Target, the Rieske iron-sulfur subunit of the cytochrome bc1 complex from Actinomycetota: MNRRGFLRTAAISAGAFVFGRTQSAIAAAPKKIVKLSKFPVGSAQKFVAANGAPAYLFRTKAGVFAYSAICTHQGCTVEYLKAGKKLVCPCHLGSFDPFKSGRVVSGEPERPLDKISVSIKSDWIVQP

Starting minibinder, 92 residues: GLSESERISRKIQKLKGDIGTYALMIIMVREAKKKGNIARYRQLKRNIFRQIRKVKRQIKRAEKKKLTKKQRRRLKRLRKFLKRVKRRVKRA

Backbone model:
């Protein structure tokens, strides 16, 4: 049980080490956005999504959800106006309803804002 | 498909939503002015006036179609609403 056993022992150690690291490297770590305790029901907040693009996070009694802030018309960044509860594009004045799945309310956009998956993990709202 | 009358009614409803968004944007114009961001203030006003001109043309085109009396009244109300929003943007 010399070189063959040593290779099997090394392979088991290397295999566990490599497979553990490979599985961790393939599975992207969740990106923390904000603590749940700092984001009460009714909150809305900008954040930077995992792909580096601007996004908006919302919380209602039903949970948390998020959208890309990239307008589906020509790619300007939308802004949330709490008074109207709308995401509005300042470039061509399109608007979207974040409480109705990001659907178009007005203007030239022809499809909803892209959804961004978010969830609650422990104390944090995260992008998985 | 939609009938012609249904397409006209959907267009009228869309234009109402558009004008409502322009009114909402006045908040952003006022905030830019309050913060002293004159470049953003001017750009927002230019963008809103450009869209108001587009909607005015769309109202005019819709008024040339065969309309029910209800649709004609709704377009008259839209025209008045647009004028009110335009004045508010100008004064902002």
């Amino acid at each position: 049980m010399n070189r063959r056993g040593f290779l099997r022992t090394a392979a088991i150690s290397a295999g566990a080490f490599v497979f553990g690291r490979t599985q961790s490297a393939i599975a992207a770590a969740p990106k923390k956005i904000v603590k749940l305790s700092k984001f009460p029901v009714g909150s809305a907040q900008k954040f930077v999504a995992a792909n580096g693009a601007p996004a908006y996070l919302f919380r209602t009694k039903a949970g948390v959800f998020a959208y890309s802030a990239i307008c589906t018309h020509q790619g300007c960044t939308v802004e949330y106006l709490k008074a109207g509860k709308k995401l509005v594009c300042p470039c061509h004045l399109g608007s979207f309803d974040p409480f109705k799945s990001g659907r178009v309310v007005s203007g030239e956009p022809e499809r909803p804002l892209d959804k961004i998956s978010v969830s609650i993990k422990s104390d944090w709202i995260v992008q998985p | 498909g939609l009938s012609e009358s249904e397409r006209i009614s959907r267009k009228i409803q869309k234009l109402k939503g558009d004008i409502g968004t322009y009114a909402l944007m006045i908040i952003m114009v006022r905030e830019a002015k309050k913060k002293g961001n004159i470049a953003r203030y001017r750009q927002l006003k230019r963008n809103i006036f450009r869209q108001i001109r587009k909607v005015k043309r769309q109202i005019k085109r819709a008024e040339k179609k065969k309309l029910t009396k209800k649709q004609r009244r709704r377009l008259k109300r839209l025209r008045k609403f647009l004028k009110r929003v335009k004045r508010r943007v100008k004064r902002a």

The binder's first two helices lay against target strands bearing E79, L81, V88, L93 and S95, and against the target loops P90–H92 and V105–E108. All structures and outcomes here were computed, with each swap's effect inferred from a modelled complex rather than measured. Each candidate was built on the best design so far, called the template.

The first candidate was D18E+L24F. Binder D18 had hydrogen-bonded to the backbone of target G107, and L24 had rested on target G84 and K86. The pair rendered the binder far less potent in predicted binding. Binder E18 and K14 both lacked the G107 bond, and F24 lost target K86, so either swap could have been responsible.

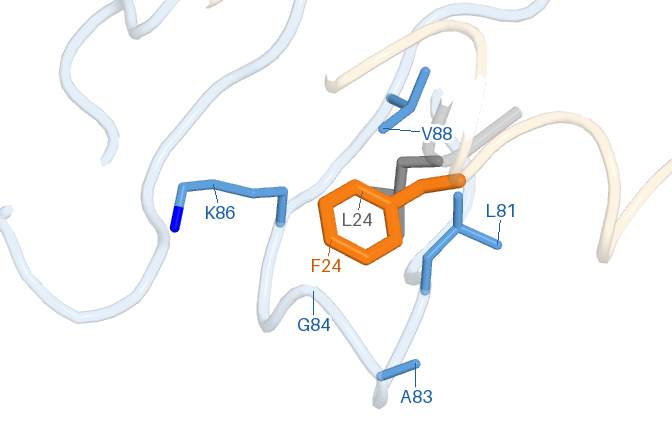
L24F is shown near target L81, A83, G84, K86 and V88, with the old side chain gray, the new one orange and target residues blue. Dashes in these pictures mark polar contacts in a single prediction; a bond that most other predictions lack is treated as absent in the text.

L2P+R61K changed a loop residue and a second-helix residue, neither in steady contact with the target. Judged against the template, the variant's predicted hold was about the same. The new residues also stayed off the interface, which probably explained the tie, and the template was kept.

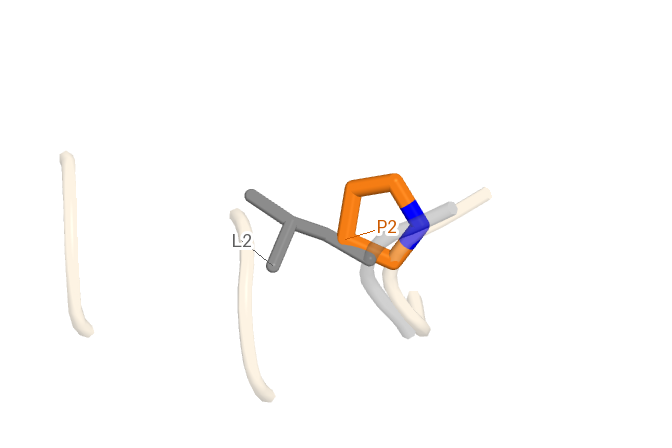
L2P is shown with no target residue close enough to draw.

In L24N+I48L, binder L24 had touched target G84 and K86, and I48 had touched target L93. The pair greatly destabilized the modelled complex. L48 still met L93, but N24 only grazed target L81 and G84, suggesting that a small polar amide was a poor substitute for leucine's packing.

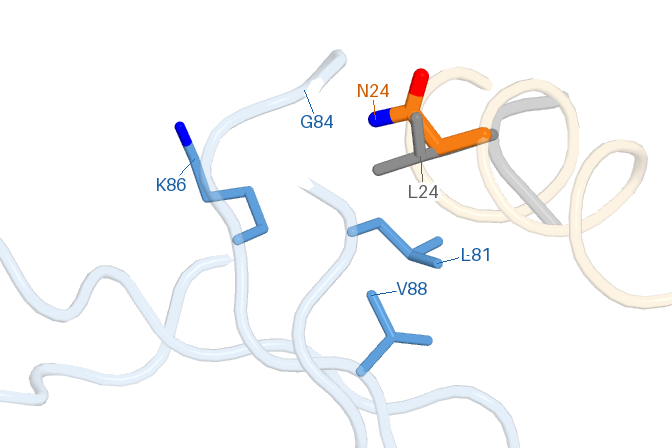
L24N is shown near target L81, G84, K86 and V88.

M28V+I48F replaced a first-helix methionine lying on target E79 and L81, and the second-helix isoleucine on target L93. It rendered the binder more potent in predicted binding and became the template. V28 kept only L81, while F48 stayed on L93. Binder I27 now reached target L81, and binder Q51 bonded to the backbone of target H92. The aromatic ring may have covered L93 better, though this candidate alone could not separate the swaps.

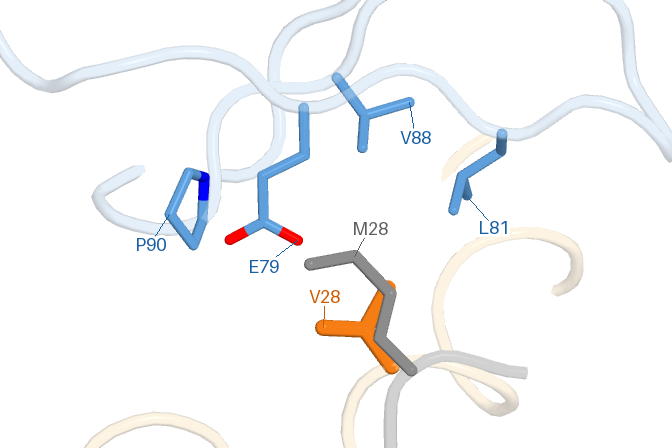
M28V is shown near target E79, L81, V88 and P90.

D18E, on its own, lengthened the side chain bonded to target G107. Against the template, the predicted hold was far looser. E18 kept that bond and touched target S106, but binder K14 and Q51 lost their bonds to the target backbone. The extra methylene probably upset a closely spaced polar arrangement.

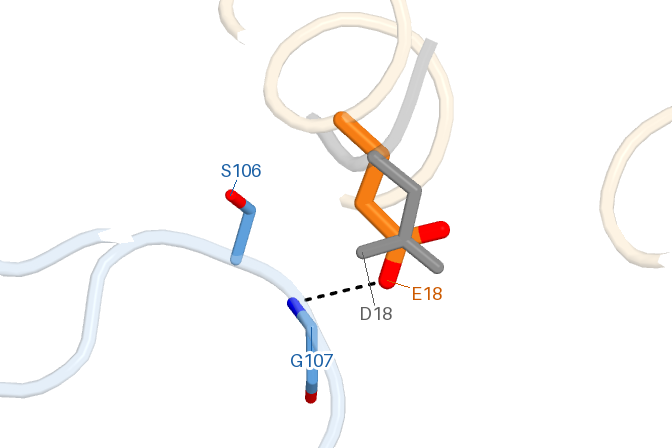
D18E is shown near target S106 and G107.

In G17S+T21Q, binder G17 had skimmed target S106, and T21 had hydrogen-bonded to target S95 and S106. The pair destabilized the modelled complex. S17 bonded to the backbone of target V105, but Q21 lost both serine bonds and binder L24 lost packing. Glutamine may have been too long for threonine's niche.

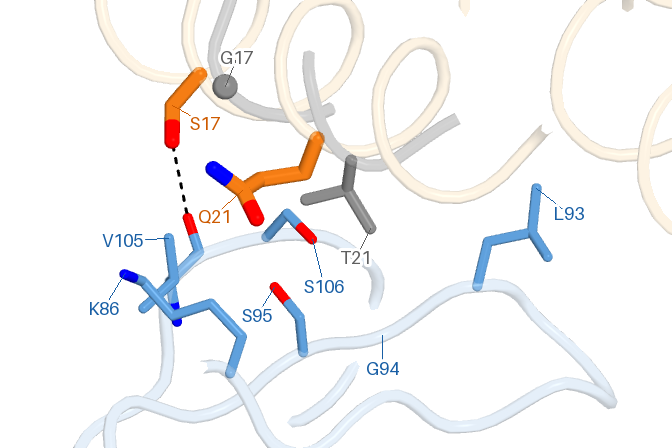
G17S+T21Q is shown near target K86, L93, G94, S95, V105 and S106.

V28M restored methionine where valine had touched target L81. It rendered the binder more potent in predicted binding and was carried forward. M28 spanned target E79, L81 and V88, so its reach likely helped. The template now differed from the start only by I48F, which identified that swap as the source of the earlier gain.

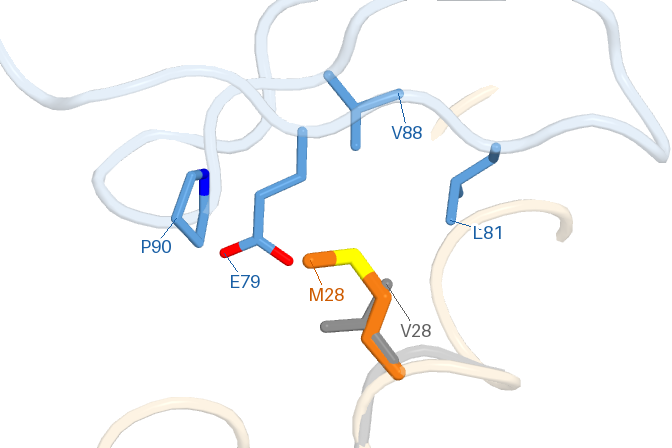
V28M is shown near target E79, L81, V88 and P90.

L24F+R40G altered the leucine on target L81, G84 and K86, and the arginine salt-bridged to target E79. The variant's predicted hold was looser than the template's. F24 kept its neighbours and added target V88, while G40 made no steady contact. Losing the charge pair, or putting flexible glycine in a helix, could have explained the decline.

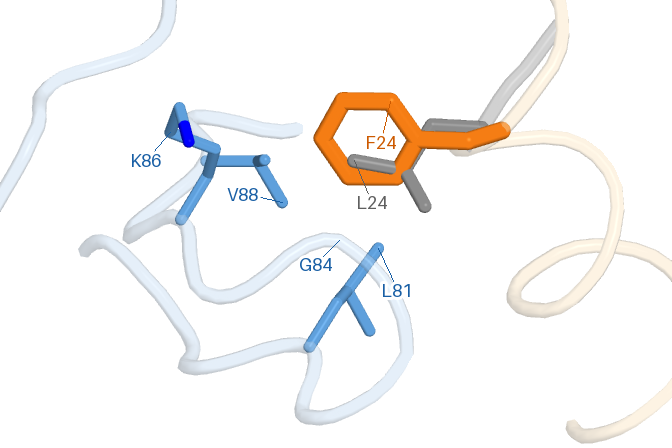
L24F is shown near target L81, G84, K86 and V88.

L44F enlarged the second-helix residue resting on target P90. It greatly destabilized the modelled complex. F44 still met P90, while binder I27 lost target L81 and binder L24 gained target A83. The ring may have shifted the helices, but these modest changes did not explain so large a loss.

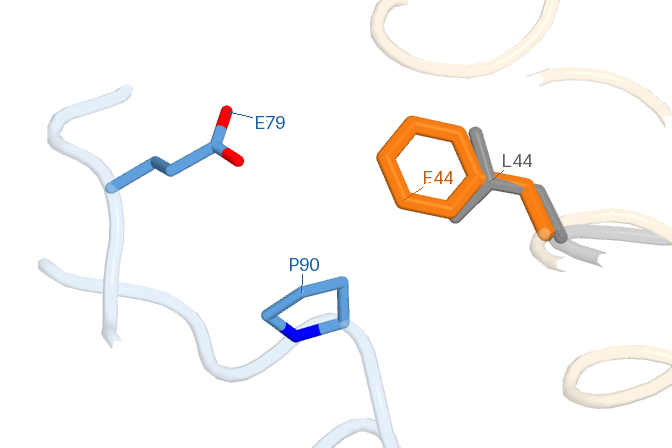
L44F is shown near target E79 and P90.

F48Y added a hydroxyl to the ring lying on target L93. It rendered the binder less potent in predicted binding. Y48 remained on L93, and binder I27 slipped off target L81. A polar tip was perhaps unwelcome at this hydrophobic contact.

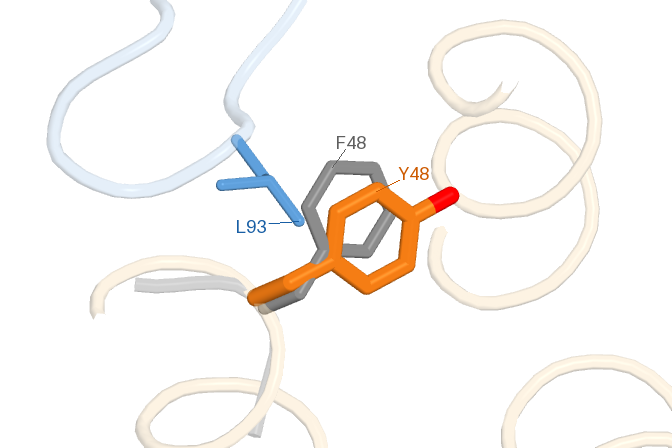
F48Y is shown near target L93.

In I27R+R40L, binder I27 had leaned on target L81, and R40 had paired with target E79. Judged against the template, the predicted hold was far looser. R27 only brushed target L81 and A83, and L40 had no steady partner. Giving up hydrophobic packing and the salt bridge together was the likely cost.

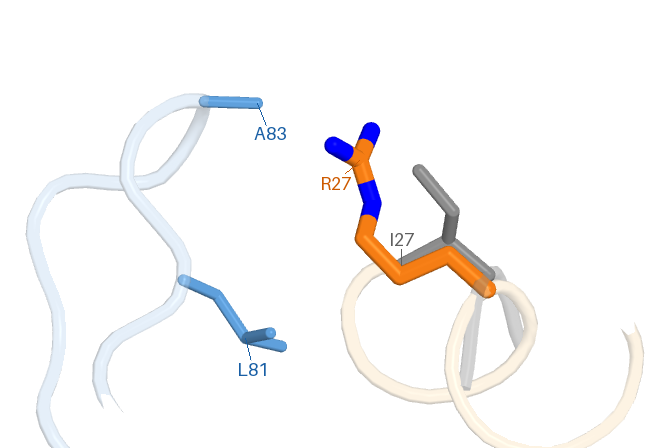
I27R is shown near target L81 and A83.

D18S shortened and neutralized the residue bonded to target G107. The outcome was a less stable modelled complex. S18 scarcely reached target S106 and G107, and binder K14 again lost its G107 bond. With glutamate also disfavored, the position seemed to need aspartate's particular geometry.

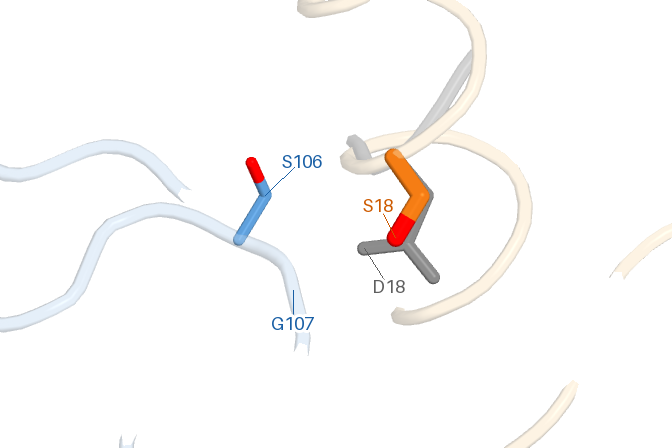
D18S is shown near target S106 and G107.

M25I+R50W replaced a methionine on target V88 and L93, and an arginine bonded to the backbone of target C91. It left the binder less potent in predicted binding. I25 kept only L93, W50 had no steady contact, and binder T21 lost its bond to target S95. Either the missing arginine bond or a β-branched side chain in the first helix may have been responsible.

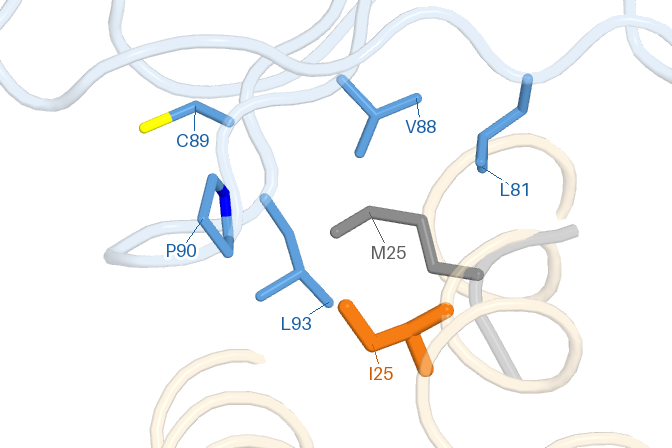
M25I is shown near target L81, V88, C89, P90 and L93.

In G17A+Q51N, binder G17 had skimmed target S106, while Q51 had lain against target H92 and L93 and bonded to the H92 backbone. The predicted hold was looser than the template's. A17 touched target V105, and N51 kept the packing without the bond, plausibly because its amide fell short.

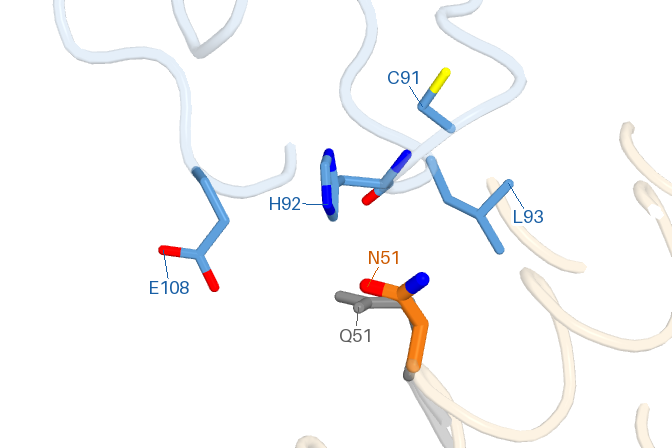
Q51N is shown near target C91, H92, L93 and E108.

M25T+M28V changed the methionines that together covered target E79, L81, V88 and L93. The pair greatly destabilized the modelled complex. The binder could not be placed reliably, so no new contacts could be read. Valine had already proved the poorer residue at 28, and threonine's share remained unknown.

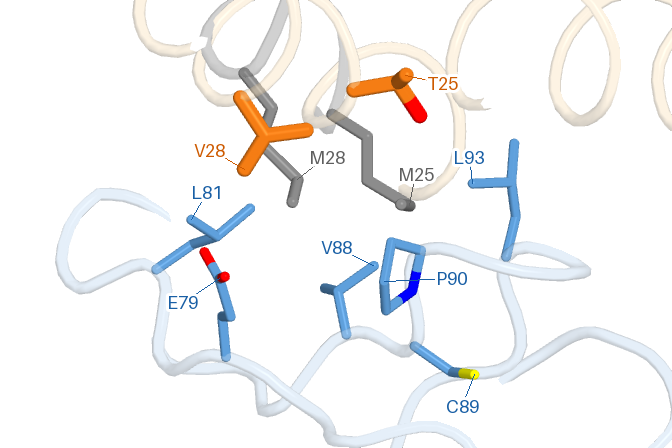
M25T+M28V is shown near target E79, L81, V88, C89, P90 and L93.

G17N+M25A changed the glycine beside target S106 and the methionine on target V88 and L93. It rendered the binder more potent in predicted binding and became the template. N17 bonded to the backbone of target V105. A25 made only glancing contact, but binder T21, L24 and M28 gained target V88, A83 and P90 respectively, while I27 lost target L81. Alanine may have let the helix settle closer as asparagine secured the loop, although neither swap was tested alone.

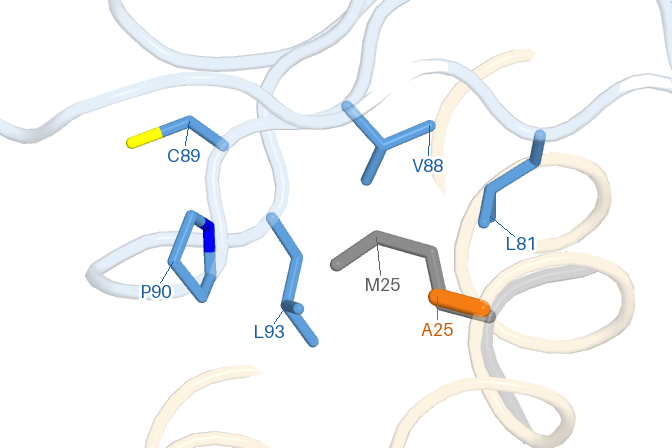
M25A is shown near target L81, V88, C89, P90 and L93.

The best design carried G17N+M25A+I48F, had a confidently modelled interface, and was predicted to bind far better than the start: GLSESERISRKIQKLKNDIGTYALAIIMVREAKKKGNIARYRQLKRNFFRQIRKVKRQIKRAEKKKLTKKQRRRLKRLRKFLKRVKRRVKRA

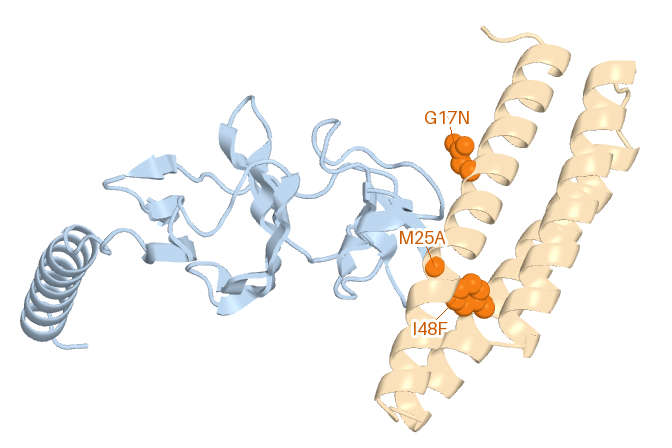
The final complex is shown with the target pale blue, the binder pale orange and the side chains that differ from the start as orange spheres.

On the binder's first helix, the predictions favored polar side chains matched closely to the target's loop: K14 and D18 at G107, and T21 at S106 and nearby S95. N17 at target V105 was favored together with a small A25. Serine made the same backbone bond in a losing pair, so that bond did not guarantee a gain. Over the target's L81 and V88 patch, the preference was for aliphatic L24 and long, flexible M28.

On the second helix, the predictions favored phenylalanine at 48 against target L93 and leucine at 44 against target P90. Around them, the best design kept salt bridges from R40 and K54 to target E79 and E108, and hydrogen bonds from N47, R50 and Q51 to the target's P90–H92 backbone. Binder K14, N47 and K54 were never varied, nor was Y22, which lay on target L93.

The predictions argued most directly against D18E, D18S, M28V, L44F and F48Y. Replacing binder T21, L24, I27, R40, R50 or Q51, or placing a β-branched residue at 25, was also disfavored, but only in paired swaps whose separate effects remained unresolved.